# Fitting a helical minibinder to a BolA-like protein

This site on a BolA-like protein from leotiomyceta posed a problem of mixed chemistry. Its strands and flanking helices placed greasy side chains beside charged and polar ones, so a binder had to cover the former without stranding the latter. The starting binder had 84 residues in three helices.

Target (possibly one domain of the protein): MWKQETFYIQKSHENADHHKPDYLNDAESAIWDKLVTAFSPTELMVQDISGGCGSMYGIEIASEKFRGAGMLKQQRMVNAVLSGEMKSWHGVQLRTRTPE

Starting binder: DELRELLKAIEDAKEFATELVIEFFRSGKPAEAKEEVLRRLRRQYRVLRRFLRELDEDDREERRFIRRQIRITRELIRIVEAQQ

In silico complex, binder last:
Amino acid sequence: MWKQETFYIQKSHENADHHKPDYLNDAESAIWDKLVTAFSPTELMVQDISGGCGSMYGIEIASEKFRGAGMLKQQRMVNAVLSGEMKSWHGVQLRTRTPE
Amino acid sequence: DELRELLKAIEDAKEFATELVIEFFRSGKPAEAKEEVLRRLRRQYRVLRRFLRELDEDDREERRFIRRQIRITRELIRIVEAQQ
């Protein structure tokens, strides 16, 4: 039985400073690399959420570089880094956080 | 203040919906998960539209952010609805 509890409990986050997931496709891998270079994140998740079409991505990112910036500014910082790629996307579900 | 609370509520809803969509695709798109994901996304869509109506016209940046979230949510609903 597939349940909401599984989604709440079973988050898959990779420690971006130490290991790039081997399940990323070429596009996801390129996005991952750009975000690591720009933000040195402590947590990073990148996933095509358009059923494989490459038109929409889910991104979760935690970086010390976001500290002191409000949520809207944090998202603008990420959008600026990905502006070239985002021209061809229908959208991005972006969540930014400052590490604990 | 009310604006900070609104943005936090939207962020919490976005986090949950995003994780549901990701798990839906990673789990092989189970039929029962599709309906649950759609229910959650449609709820998020309604919540976002309500928030947009309640925002002050002077909150231009916040309103633009909410409108973008509405468009993204509608697109996600379309994508998930199309899945087999």

Nothing was measured in a lab: structures were predicted, and a computed interface score decided each outcome. Each variant was built on the incumbent, the best design up to that point.

## Helix 1 and the flanking contacts

The first variant combined E11K, E23L and E61D, and was inferior by the score. In the incumbent, binder E11 only grazed the target, E23 lay against target F7, and E61 paired with target R76 while touching L72. Aspartate's shorter reach may have weakened that salt bridge. However, the variant could not be placed confidently on the target, so its new contacts were unknown and no single change could be blamed.

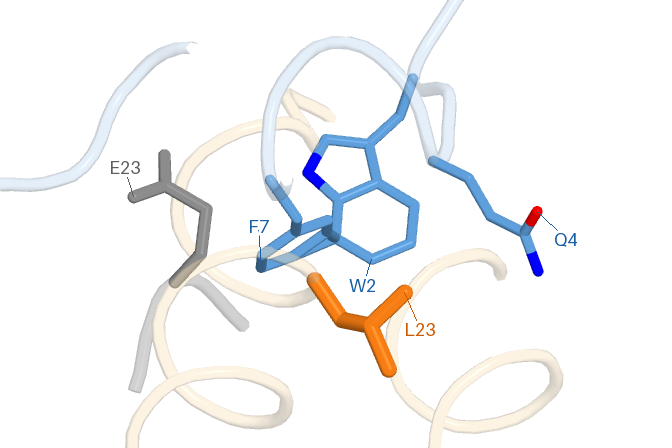
E23L near target W2, Q4 and F7, overlaid on the earlier pose, with the old side chain gray, the new one orange and target residues blue. Here and below, any dashes link polar atoms that lie close in one sampled model; the description keeps to bonds found in a majority of the models.

Predicted affinity decreased with L7V, E15L and F25Y. Binder L7 had touched target M71, E15 had formed a salt bridge with target R95, and F25 had covered the target's I49, S50 and G51. Valine shortened a greasy contact, leucine removed a charge partner, and tyrosine added a hydroxyl. Any of these could have mattered, and no reliable pose emerged to separate them.

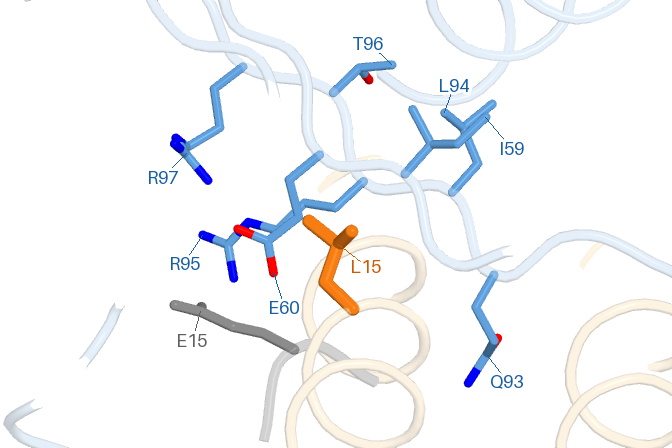
E15L overlaid on the earlier pose, near target Q93, L94 and R95.

E15K, I22K and E36L together were computed to be unfavorable. One lysine replaced the acidic partner of target R95, inviting repulsion. The other put a charge where binder I22 had rested on target M45 and Q47. Binder E36 had leaned on target W2, but with the binding mode unresolved, leucine's fit there was unknown.

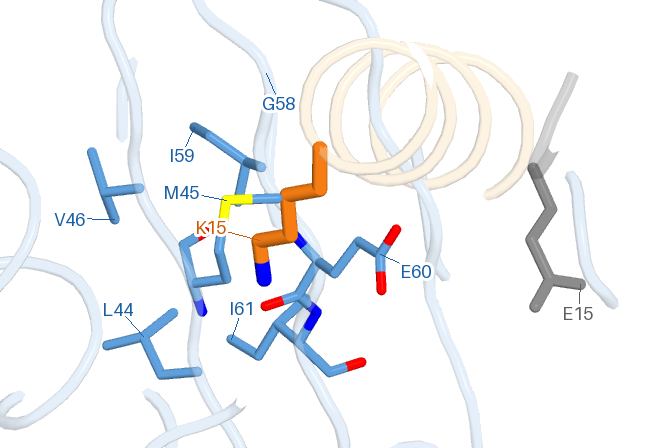
E15K overlaid on the earlier pose, with target M45, V46, I59 and E60.

The variant carrying E15G, F16Y and R68M also scored as inferior, and its placement was uncertain. Neither F16 nor R68 of the binder had held a steady target contact. Glycine was the likeliest suspect, since it both deleted the salt bridge to target R95 and tends to loosen a helix.

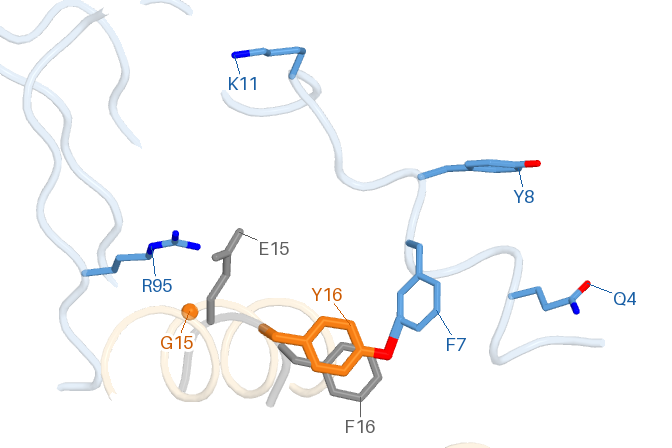
E15G and F16Y with target F7, Y8, K11 and R95.

With F25H, S27P and E61N, predicted affinity fell. Histidine offered a smaller, more polar ring to the target's I49–G51 loop, and asparagine could not keep the charge pair with target R76. Binder S27 had made no lasting contact, though proline could have distorted the end of helix 1. No trustworthy complex was available to check these ideas.

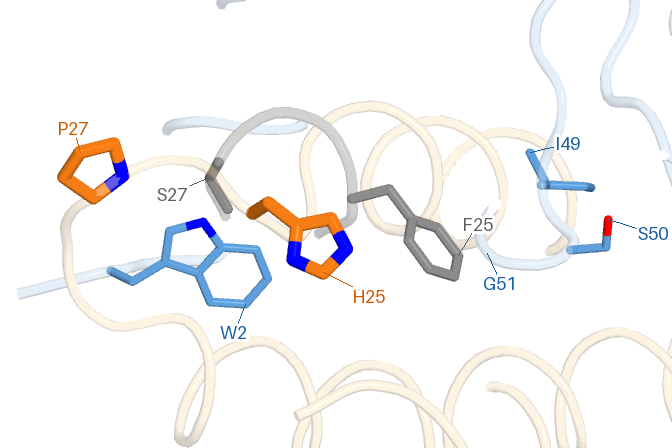
F25H and S27P overlaid on the earlier pose, near target W2, I49, S50 and G51.

## The strand face and its edges

E19A, I22H and L76N made a variant that was inferior by the score and had no dependable pose. Binder E19 had bridged to target K11 while sitting near the like-charged target E60. Binder I22 had covered target M45, and L76 had nestled among target I49, M56 and Q93. Making both aliphatic residues polar plausibly cost hydrophobic packing across the strands.

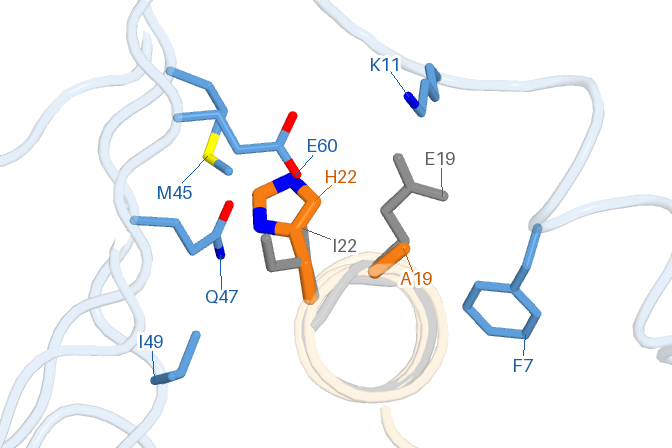
I22H and E19A overlaid on the earlier pose, with target K11, M45, Q47 and E60.

The computed effect of E11A, E19N and E36D was unfavorable. Alanine trimmed a marginal contact, asparagine gave up the salt bridge to target K11, and aspartate shortened the side chain lying against target W2. The prediction settled on no clear arrangement, leaving the cause open.

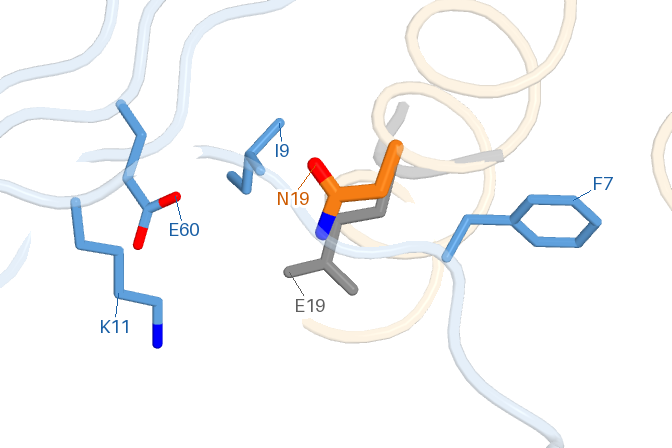
E19N with target F7, I9, K11 and E60.

K14R, E23T and F25W lowered predicted affinity. Binder K14 had lain along target Q93 and donated a hydrogen bond to the backbone of target L94, a geometry that arginine might not reproduce. Threonine offered less reach toward target F7, and tryptophan needed more room at the target's I49 loop. These remained guesses, because the docking was uncertain.

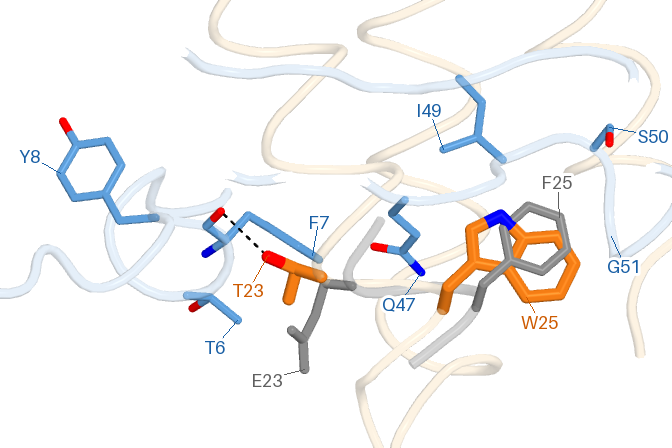
F25W and E23T with target F7, Y8, I49, S50 and G51.

The pair I22N and F24L was inferior by the score, again without a credible pose. Binder F24 had only brushed target W2 and F7, whereas I22 had sat directly on target M45 and Q47. A polar amide seemed a poor substitute there, although shrinking F24 could also have disturbed the binder's own packing.

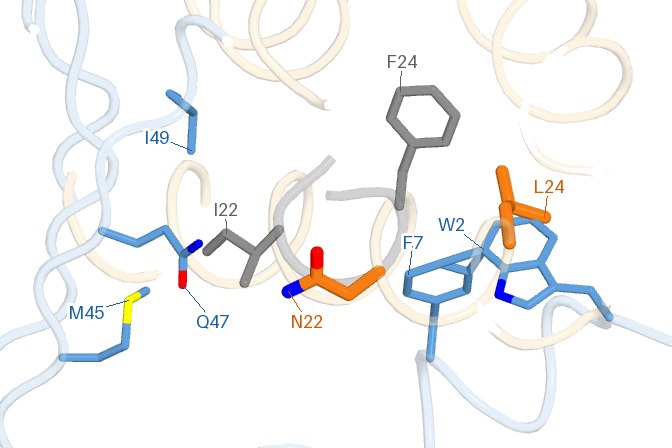
I22N and F24L overlaid on the earlier pose, near target W2, F7, M45 and Q47.

E11Q, I22L and E61M were computed to be unfavorable as a set. Leucine preserved the greasiness of binder I22 but altered its branching over target M45. Glutamine neutralized the lightly engaged binder E11, and methionine removed the charge facing target R76. With no firm pose, shape and charge effects could not be untangled.

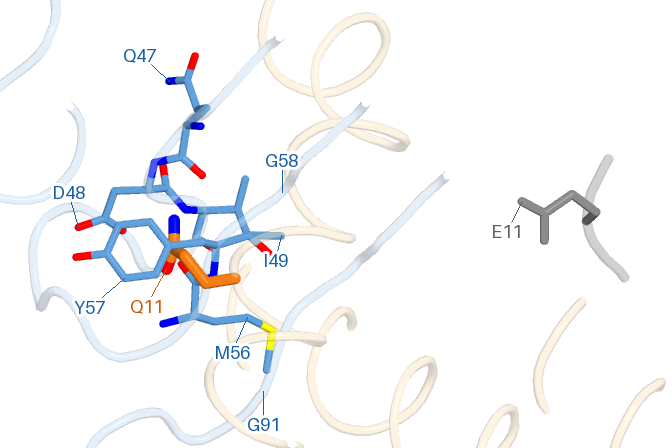
E11Q overlaid on the earlier pose, with target Q47, I49, M56 and G91.

## Helix 3 and the polar contacts

Predicted affinity dropped for E61P with E75G, and no convincing complex formed. Binder E61 had paired with target R76, while E75 had touched target M56 and hydrogen-bonded to H90. Beyond removing those side chains, the changes put two poor helix formers into helix 3, so the damage may have been to the backbone.

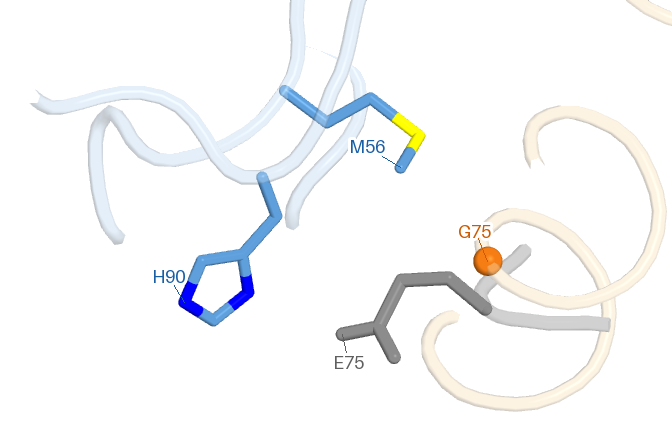
E75G overlaid on the earlier pose, beside target M56 and H90.

E15Y with R26S proved inferior by the score. Tyrosine could in principle stack on target R95, but could not replace the salt bridge. Serine was probably too short to keep binder R26's hydrogen bond and packing with target Q47. The variant's position on the target was too uncertain to confirm either loss.

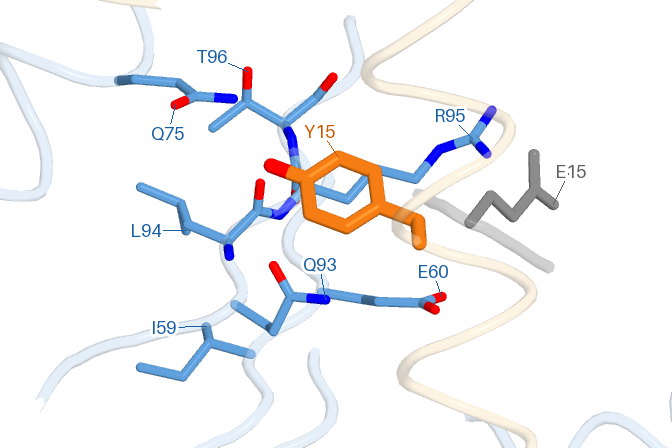
E15Y overlaid on the earlier pose, near target E60, Q93 and R95.

## The end of helix 1

E23L with S27N increased predicted affinity by a large margin, and this variant became the incumbent. Where binder E23 had touched target F7, L23 now packed against target I9 and M45. N27, like the serine before it, had no steady contact.

The whole pose shifted as well. Binder I10 gained target M71, T18 gained R95, and I22 gained G58. Meanwhile binder K14 lost its packing on target Q93, F25 left G51, and R26 lost its hydrogen bond to Q47.

Replacing a carboxylate with leucine on a hydrophobic patch was the natural explanation, but it was never separated from S27N. E23L had also appeared in the inferior first variant, so its accompanying changes evidently mattered.

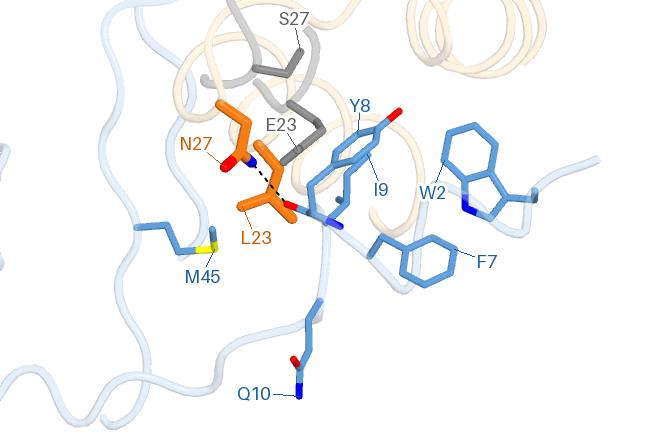
E23L and S27N with target W2, F7, I9 and M45.

On this new background, E19L and R26L were computed to be strongly unfavorable. Binder E19 had been lying against target K11, near E60, and R26 now both touched and hydrogen-bonded to target Y23. Leucine could make no such bond, and position 19 had charged neighbors. The loss of a confident pose suggested that extra grease did not suit at least one of these sites.

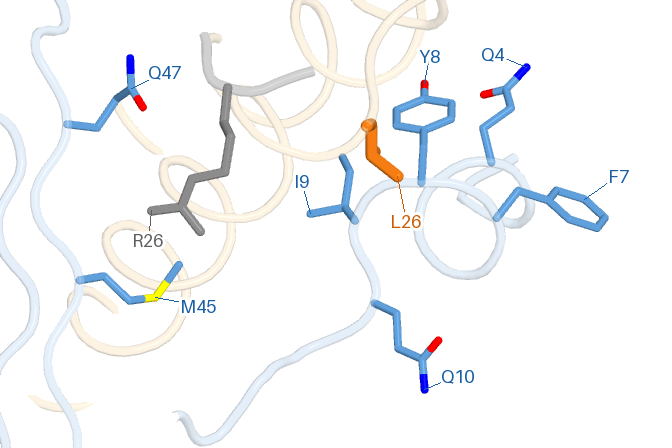
R26L overlaid on the earlier pose, with target F7, I9, M45 and Q47.

I22N with R26V was far inferior by the score, and the binder again lacked a clear placement. In the incumbent, I22 spanned target M45, Q47, G58 and I59, a largely nonpolar surface that would poorly satisfy an amide. Valine also forfeited the hydrogen bond to target Y23. Either loss might have been enough.

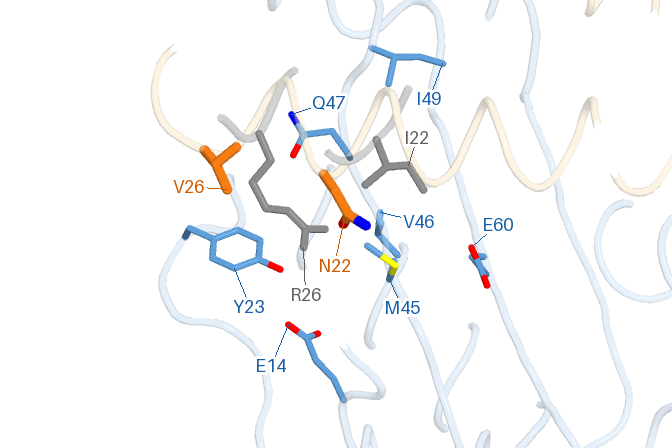
I22N and R26V overlaid on the earlier pose, near target Y23, M45, V46 and Q47.

## The charged cluster and the M56 patch

E19R, I72T and E75A together increased predicted affinity, and all three were carried forward. Binder E19 had faced target E60 with a like charge; R19 formed a salt bridge with it and still packed against target K11. It also sat near the positive charges of target K11, R95 and R97, so the electrostatic trade was mixed.

Binder T72 kept isoleucine's contacts with target M56 and G91 and added V92. A75 gave up the hydrogen bond to target H90 and only skimmed M56. Elsewhere, binder F16 gained target Y8, L23 gained K11, and F65 gained R76. The new salt bridge was a plausible contributor, but none of the three changes was tested alone.

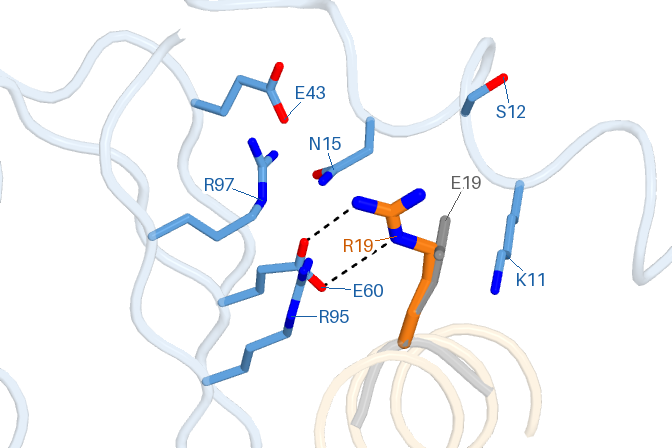
E19R with target K11, E60, R95 and R97.

## The complete interface

That variant was the best overall. It carried E19R, E23L, S27N, I72T and E75A, was far superior to the start by the score, and had a confidently predicted interface.

Final binder: DELRELLKAIEDAKEFATRLVILFFRNGKPAEAKEEVLRRLRRQYRVLRRFLRELDEDDREERRFIRRQIRTTRALIRIVEAQQ

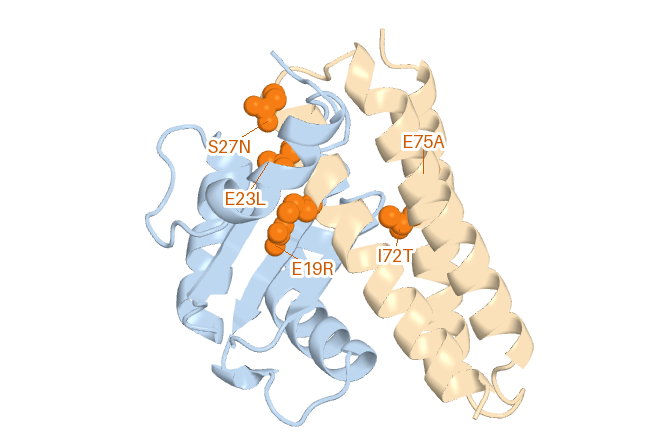
The whole final complex, with the target pale blue, the binder pale orange and side chains that differ from the start as orange spheres.

The predictions favored a hydrophobic center, with binder I22 on target M45, G58 and I59, and L23 on target F7 and M45. Binder V21, F25 and L76 covered target I49, while L76, I79 and the smaller T72 met target M56. Binder L7, I10 and F65 supplied nonpolar cover for target M71 and L72.

Around that center, the predictions favored polar side chains with enough reach: binder E15 for target R95, R19 for target E60, K14 for the backbone of target L94, and R26 for target Y23 and the V46 backbone. The hydrogen bond from binder position 75 to target H90 was dispensable in the final combination.

The choices to avoid, by these predictions, were polar residues at binder positions 22 and 76, loss of the acid at 15, short or greasy replacements at 26, and proline or glycine in the helices. No substitute for F25 appeared in a favorable variant, nor did leucine at 22. Because every variant combined changes, these preferences remained inferences about individual positions.